The target is a bacterial N-acetyltransferase domain-containing protein: MTVYTAIHETPSVEVYRMLRVDSGLSAKSETAAARGLANTLFAVQILGDGAPIGMGRVIGDDGCFYQVVDIAVLPGHRGRGLGKRIMQDISAYLRDHAPETAYVSLIADGEARHLYAQYGFELTAPASVGMAFER

The starting design is an 88-residue minibinder: NEYEEAIREAFEKFKAAALDVIEDFAGTPEAKEGLEDLKEAEEMLDKDLAKVAKLVMSAYRLLEEVATPEQRKPLEKAYAELIVDLLF

Co-folded model of the target and the binder:
């Protein structure tokens, strides 16, 4: 039986890139990951028997705008409440650190919207919608 | 264990809401196919949770199409709780 622990530490570039791809998220280049991780406000990693198998991050300006990003659990570790544990730790961080006037958002993929809804995130449509910059 | 028990409990709630729709719309293809997906998902609960998730998603989408507005709310609530337990 796998022993799971949560640590509040930004993953290394190598761990981050593995967790994104192996969980089904798009890849980030080594340069992008190095720059982006250096600007993390809060990170949680889930360790399974000491190996990183899940993560979540909060980024933003540390005052007005926050975004929850990089919610991932490796496929072999799903169905065990780890996504909820990640969101519990992120929610606690936001409650303790984000000012009352901060705007906290995320972009939900597919069924993950149901997880996030359990932690206070709601659709912003129709009042506002997400827009992605064309690359 | 604890999360396996939670999944079974959430599945039973989804099953109850799904069967309510299935019984009311038994003659529709959606109800027939949804019932097949639901039965297979139940058989797979202790075997392959990824497959359970796919079958539950399929059943939900079929039944949502025929459910009344009054049935849609409890069906969606039970679905959302179950799918989170299965996928995250």
């Amino acid at each position: 039986m796998t022993v799971y622990t949560a640590i509040h530490e930004t993953p290394s570039v190598e761990v981050y890139r593995m967790l994104r791809v192996d969980s089904g998220l798009s890849a980030k280049s080594e340069t992008a990951a190095a720059r982006g991780l250096a600007n993390t406000l809060f990170a949680v990693q889930i360790l399974g028997d000491g190996a990183p198998i899940g993560m979540g991050r909060v980024i933003g300006d540390d005052g007005c705008f926050y975004q929850v990003v990089d919610i991932a659990v490796l496929p072999g570790h799903r169905g065990r409440g780890l996504g909820k544990r990640i969101m519990q730790d992120i929610s606690a961080y936001l409650r303790d650190h984000a000012p009352e006037t901060a705007y906290v958002s995320l972009i939900a993929d597919g069924e993950a919207r149901h997880l996030y809804a359990q932690y206070g995130f709601e659709l912003t449509a129709p009042a506002s919608v997400g827009m992605a910059f064309e690359r | 264990n604890e999360y396996e028990e939670a999944i079974r409990e959430a599945f039973e709630k989804f099953k109850a809401a799904a069967l309510d729709v299935i019984e009311d719309f038994a003659g529709t293809p959606e109800a027939k196919e949804g019932l097949e997906d639901l039965k297979e998902a139940e058989e797979m609960l202790d075997k392959d949770l990824a497959k359970v998730a796919k079958l539950v998603m399929s059943a939900y989408r079929l039944l949502e199409e025929v459910a009344t507005p009054e049935q849609r709310k409890p069906l969606e609530k039970a679905y959302a709780e179950l799918i989170v337990d299965l996928l995250f």

The site centres on the target's Arg78–Gly81 loop and two helical stretches, Leu82–Lys84 and Glu111–Gln118. All structures and effects on binding here come from computation, not experiment. Changed residues are always the binder's, and the partners they touch are the target's.

## Variant 1

What follows from arginine in place of Tyr3, glutamine in place of Glu81 and methionine in place of Asp85? Tyr3 rests against Arg80, Glu81 grazes Gln118, and Asp85 forms a salt bridge with Lys84.

The variant comes out behind the start in the prediction. Arg3 still meets Arg80, Gln81 has no steady partner, and Met85 only brushes Gly79. Leaving the target's Lys84 without an acidic partner may contribute.

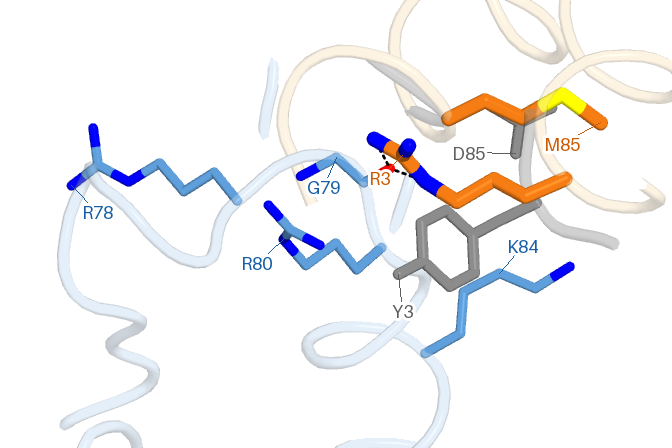
Arginine in place of Tyr3 and methionine in place of Asp85 (old gray, new orange), with target Arg80 and Lys84 (blue). Here and below, any dashes link polar atoms that lie close in one sampled model; a bond that most other predictions lack is treated as absent in the text.

## Variant 2

How about isoleucine in place of Ala80, glycine in place of Glu81 and methionine in place of Val84? Ala80 touches His114, Glu81 grazes Gln118, and Val84 nestles among Lys84, His114 and Leu115.

This comes out far behind, with no reliable predicted placement. Larger side chains may crowd His114, and glycine may weaken the helix.

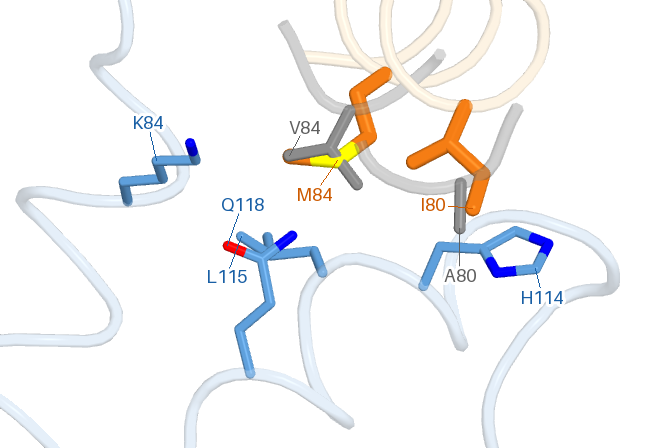
Methionine in place of Val84 and isoleucine in place of Ala80, with target His114 and Leu115.

## Variant 3

What about asparagine in place of both Ala80 and Phe88, with tyrosine in place of Leu87? Ala80 meets His114 and Leu87 meets Glu111. Phe88 lies against Glu111, Ala112 and Leu115, and hydrogen-bonds backbone to backbone with Leu82 and Gly83.

The prediction puts it far behind and cannot settle its position. Small, polar asparagine probably cannot replace the ring's packing.

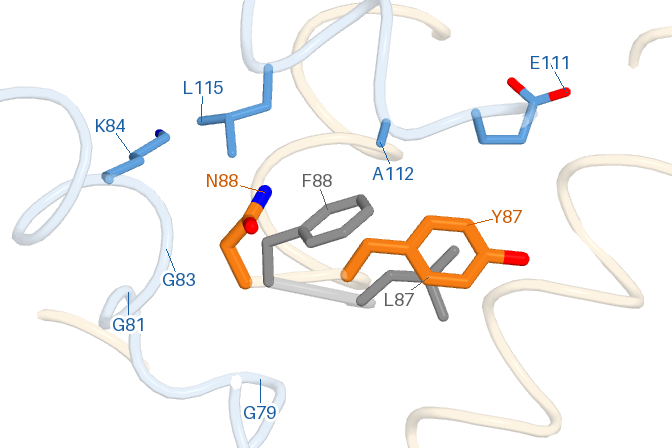
Asparagine in place of Phe88 and tyrosine in place of Leu87, with target Glu111 and Leu115.

## Variant 4

How do arginine in place of Ile7, aspartate in place of Glu23 and alanine in place of Val52 fare? Ile7 skims Gly79; the others lack steady contacts.

The variant comes out ahead in the prediction and becomes the running best. Arg7 hydrogen-bonds to Gly79's backbone, which isoleucine's side chain cannot do. That plausibly helps, though the companion changes may also matter.

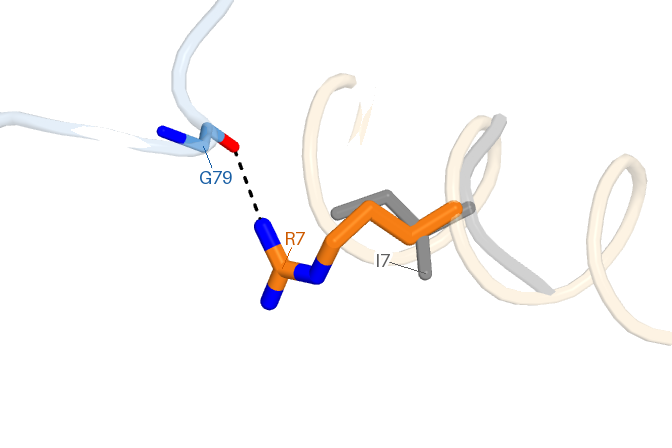
Arginine in place of Ile7, with target Gly79.

## Variant 5

What happens with tyrosine in place of Asn1, glutamate in place of Tyr3 and leucine in place of Val84? Asn1 brushes Met1, Tyr3 meets Arg80, and Val84 touches Lys84, His114 and Leu115.

It comes out far behind, its modelled position uncertain. Leucine may fit valine's niche poorly, or the tyrosine ring's packing may be missed.

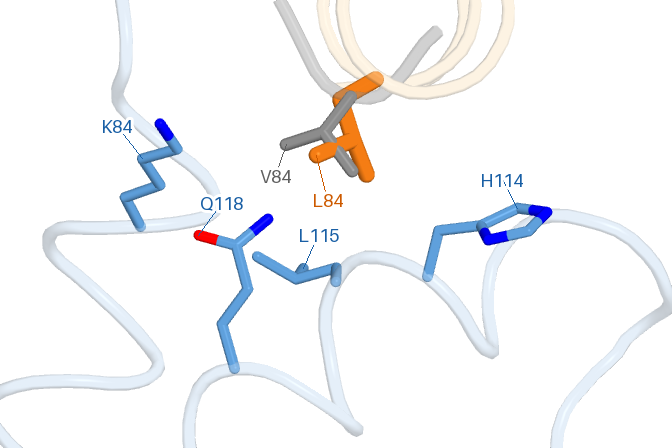
Leucine in place of Val84, with target Lys84, His114 and Leu115.

## Variant 6

Where do phenylalanine in place of Tyr3, methionine in place of Arg7 and leucine in place of Phe88 lead? The originals meet Arg80, Gly79 and the Ala112–Leu115 patch, respectively.

They leave the design far behind in the prediction, without a dependable pose. Methionine cannot make arginine's hydrogen bond, and leucine may underfill the ring's space.

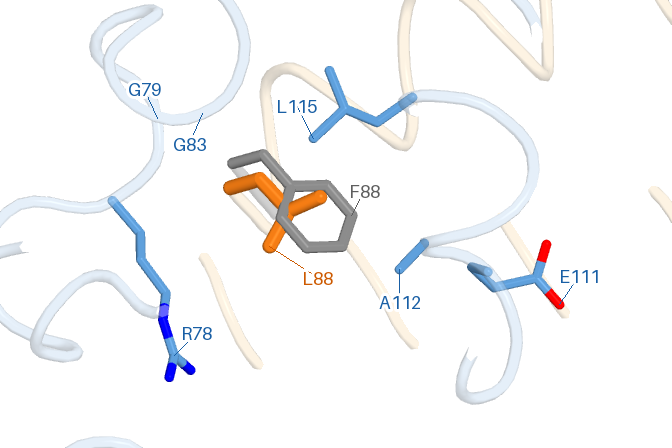
Leucine in place of Phe88, with target Ala112 and Leu115.

## Variant 7

What of aspartate in place of Tyr3, leucine in place of Tyr79 and tyrosine in place of Asp85? Tyr3 touches Arg80, Tyr79 leans on and hydrogen-bonds to Glu111, and Asp85 pairs with Lys84.

This comes out far behind, with no convincing predicted complex. Disturbing several contacts together may be too much.

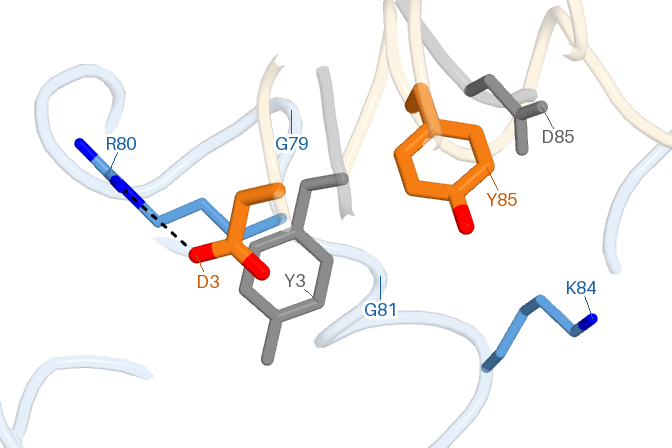
Tyrosine in place of Asp85 and aspartate in place of Tyr3, with target Arg80 and Lys84.

## Variant 8

What results from alanine in place of Arg7, leucine in place of Glu81 and glutamate in place of Ile83? Arg7 bonds to Gly79, Glu81 grazes Gln118, and Ile83 presses against Glu111 and His114.

The variant lands far behind in the prediction, its placement unresolved. The new glutamate may repel Glu111, compounding the loss of arginine's bond.

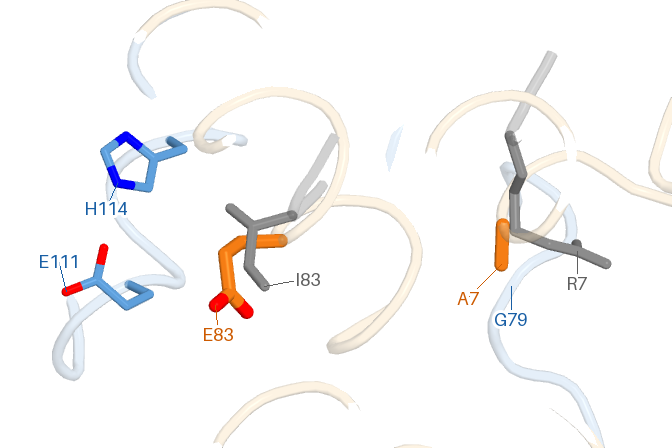
Glutamate in place of Ile83 and alanine in place of Arg7, with target Gly79 and Glu111.

## Variant 9

How about arginine in place of Tyr3 and glutamine in place of both Leu49 and Val84? Tyr3 meets Arg80, Leu49 skims Arg78 and Gly79, and Val84 sits against Lys84, His114 and Leu115.

It comes out far behind, lacking a trustworthy modelled pose. Longer, polar glutamine probably suits valine's niche poorly.

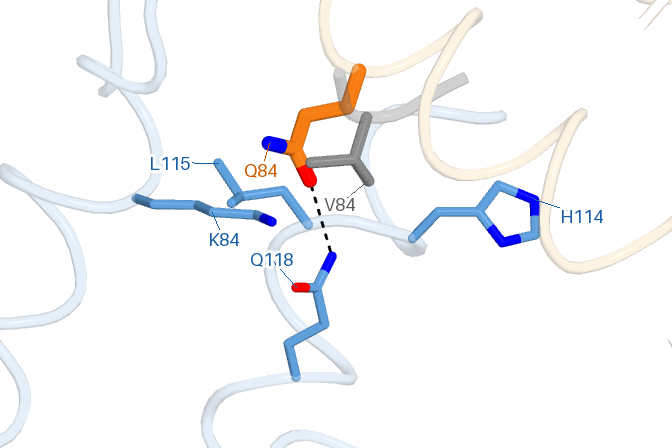
Glutamine in place of Val84, with target His114 and Leu115.

## Variant 10

What follows from methionine in place of Tyr3, isoleucine in place of Leu49 and phenylalanine in place of Tyr79? Tyr3 touches Arg80, Leu49 skims the same loop, and Tyr79 bonds to Glu111.

In the prediction, this comes out behind. Met3 touches Arg80 and Gly81, Ile49 still skims the loop, and Phe79 meets Glu111 without a hydrogen bond. That missing hydroxyl is one possible cause.

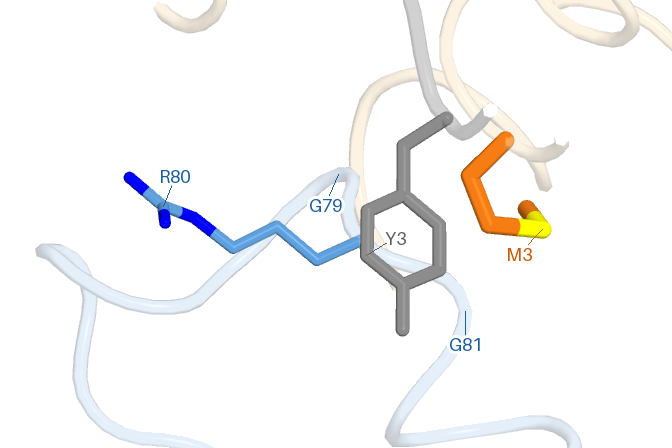
Methionine in place of Tyr3, with target Arg80 and Gly81.

## Variant 11

What does glutamate in place of Ala6 do? The alanine has no steady partner.

The variant comes out ahead in the prediction, and the change is kept. Glu6 forms a salt bridge with Lys84, so the gain likely comes from reaching a positive charge with a longer, acidic side chain.

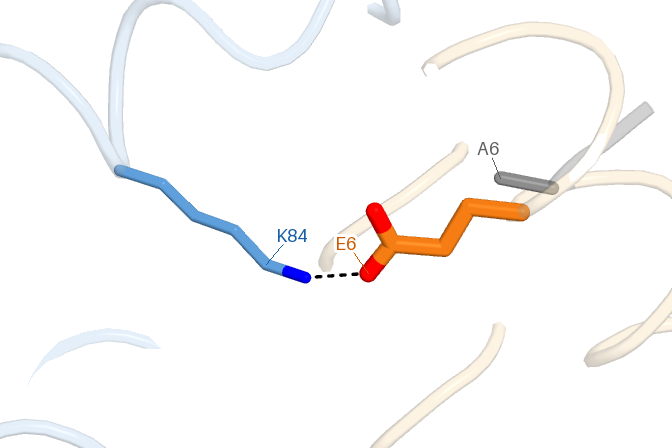
Glutamate in place of Ala6, with target Lys84.

## Variant 12

How do aspartate in place of Asn1, histidine in place of Tyr79 and methionine in place of Phe88 fare? Asn1 brushes Met1, Tyr79 bonds to Glu111, and Phe88 covers Ala112 and Leu115 while bonding to Leu82 and Gly83.

They come out behind in the prediction. Asp1 has no steady contact, and His79 only grazes Glu111 and His114. Met88 keeps the packing and Gly83 bond but not the Leu82 bond, and binder Leu87 leaves Glu111. This loosening probably explains the setback.

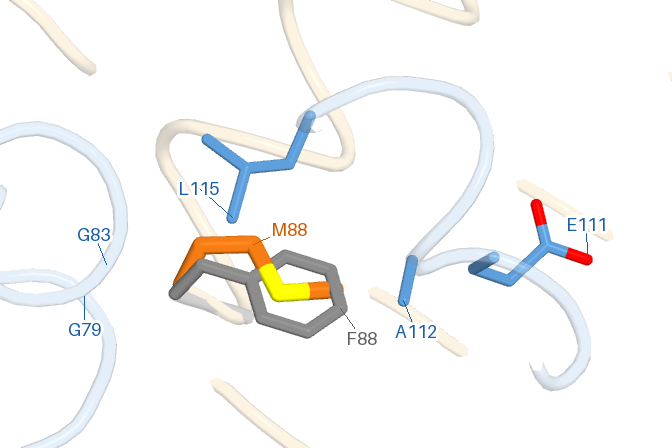
Methionine in place of Phe88, with target Gly83, Ala112 and Leu115.

## Variant 13

What about threonine in place of Asp85, which pairs with Lys84?

It comes out about level in the prediction, and the running best keeps aspartate. Thr85 merely brushes Gly79. The bridge seems dispensable, perhaps because binder Glu6 also pairs with Lys84.

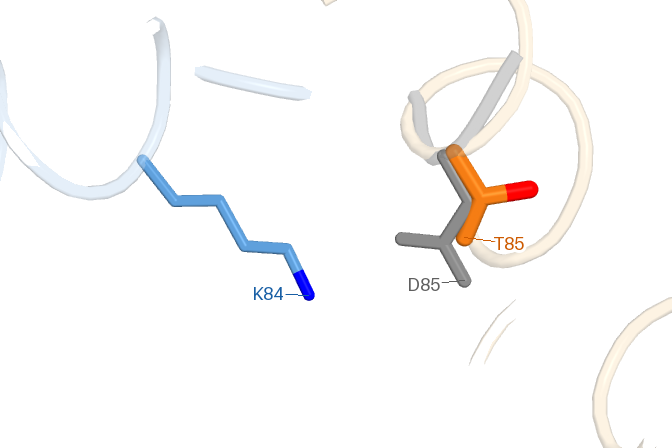
Threonine in place of Asp85, with target Lys84.

## Variant 14

What happens with lysine in place of Tyr3, histidine in place of Met57 and arginine in place of Phe88? Tyr3 meets Arg80, Met57 meets Glu111, and Phe88 covers Ala112 and Leu115.

The prediction leaves it far behind, with no assured placement. Charged arginine is probably ill suited to that nonpolar patch.

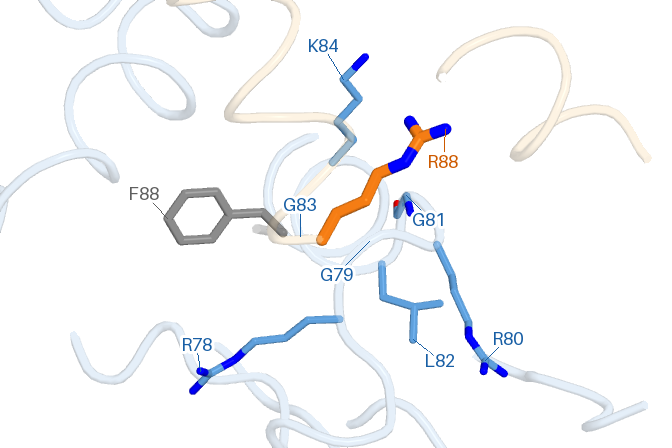
Arginine in place of Phe88, overlaid on the earlier pose, with target Arg78 through Lys84.

## Variant 15

Where do aspartate in place of Asn1 and glutamate in place of both Lys39 and Lys51 lead? Asn1 brushes Met1; neither lysine has a steady contact.

The variant comes out ahead in the prediction, and all three changes carry forward. Asp1 grazes Arg80, while binder Tyr3 gains contact with Gly81 and a hydrogen bond to Lys84. A more negative binder may suit this basic stretch, though no single change can be credited.

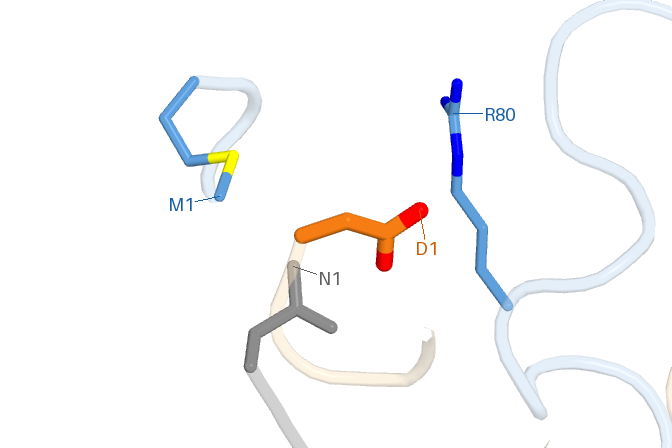
Aspartate in place of Asn1, the old binder overlaid on the new pose, with target Met1 and Arg80.

## Variant 16

What results from valine in place of Pro74, which has no steady partner?

This comes out behind in the prediction. Val74 finds no partner either; elsewhere, binder Arg61 gains a salt bridge with Glu111 and Tyr3 loses its bond to Lys84. The contacts do not clearly explain the result.

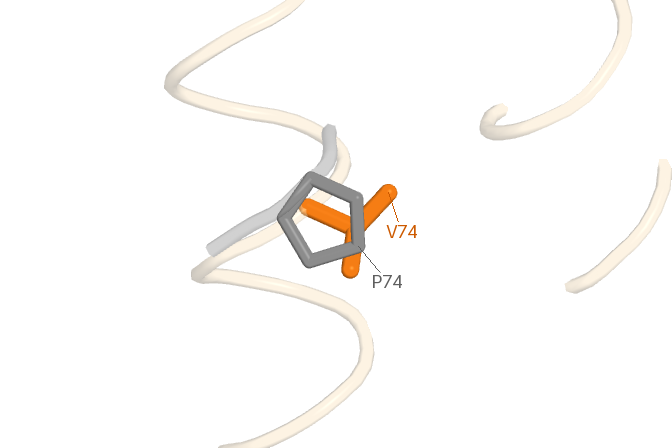
Valine in place of Pro74, with no target residue close enough to draw.

## Variant 17

What of glycine in place of Glu81, phenylalanine in place of Leu86 and isoleucine in place of Phe88? Glu81 grazes Gln118, Leu86 skims Arg78 and Gly79, and Phe88 covers Ala112 and Leu115.

It comes out far behind, its predicted pose doubtful. Glycine may loosen the helix, and branched isoleucine may mimic the flat ring poorly.

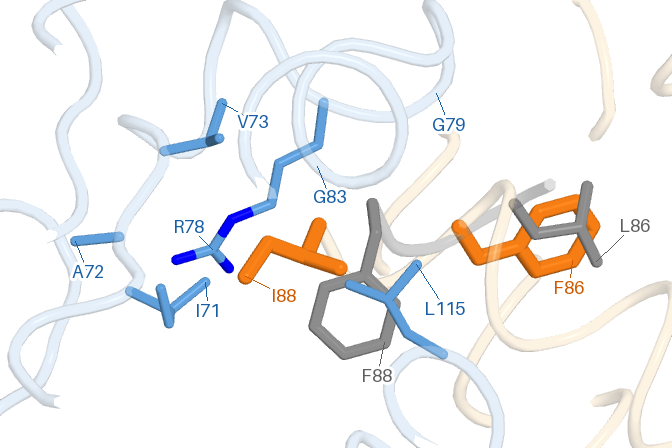
Isoleucine in place of Phe88 and phenylalanine in place of Leu86, with target Arg78, Gly79 and Leu115.

## What this target wants

Variant 15 is the overall best, far ahead of the start in the prediction: DEYEEERREAFEKFKAAALDVIDDFAGTPEAKEGLEDLEEAEEMLDKDLAEAAKLVMSAYRLLEEVATPEQRKPLEKAYAELIVDLLF

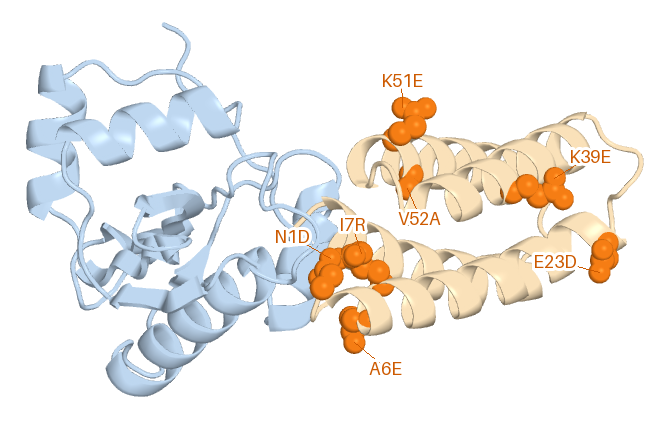
The final complex, target pale blue and binder pale orange, with changed side chains as orange spheres.

The predictions favor a binder whose last helix and tail present nonpolar side chains to the target's Glu111–Leu115 stretch: small Ala80, compact Val84, Ile83, Leu87 and aromatic Phe88, whose backbone also bonds to Leu82 and Gly83. Binder Met57 and Tyr79 meet Glu111, the tyrosine adding a hydrogen bond. Around the target's loop, they favor tyrosine at binder position 3, a long hydrogen-bond donor at 7 for Gly79, an acid at 6 for Lys84, and possibly more negative charge overall.

They argue against replacing the binder's Phe88, Tyr3, Tyr79 or Pro74, enlarging Ala80 or Val84, and charging Ile83. Of these, only Pro74 is changed alone, so the other warnings are inferences from combined changes.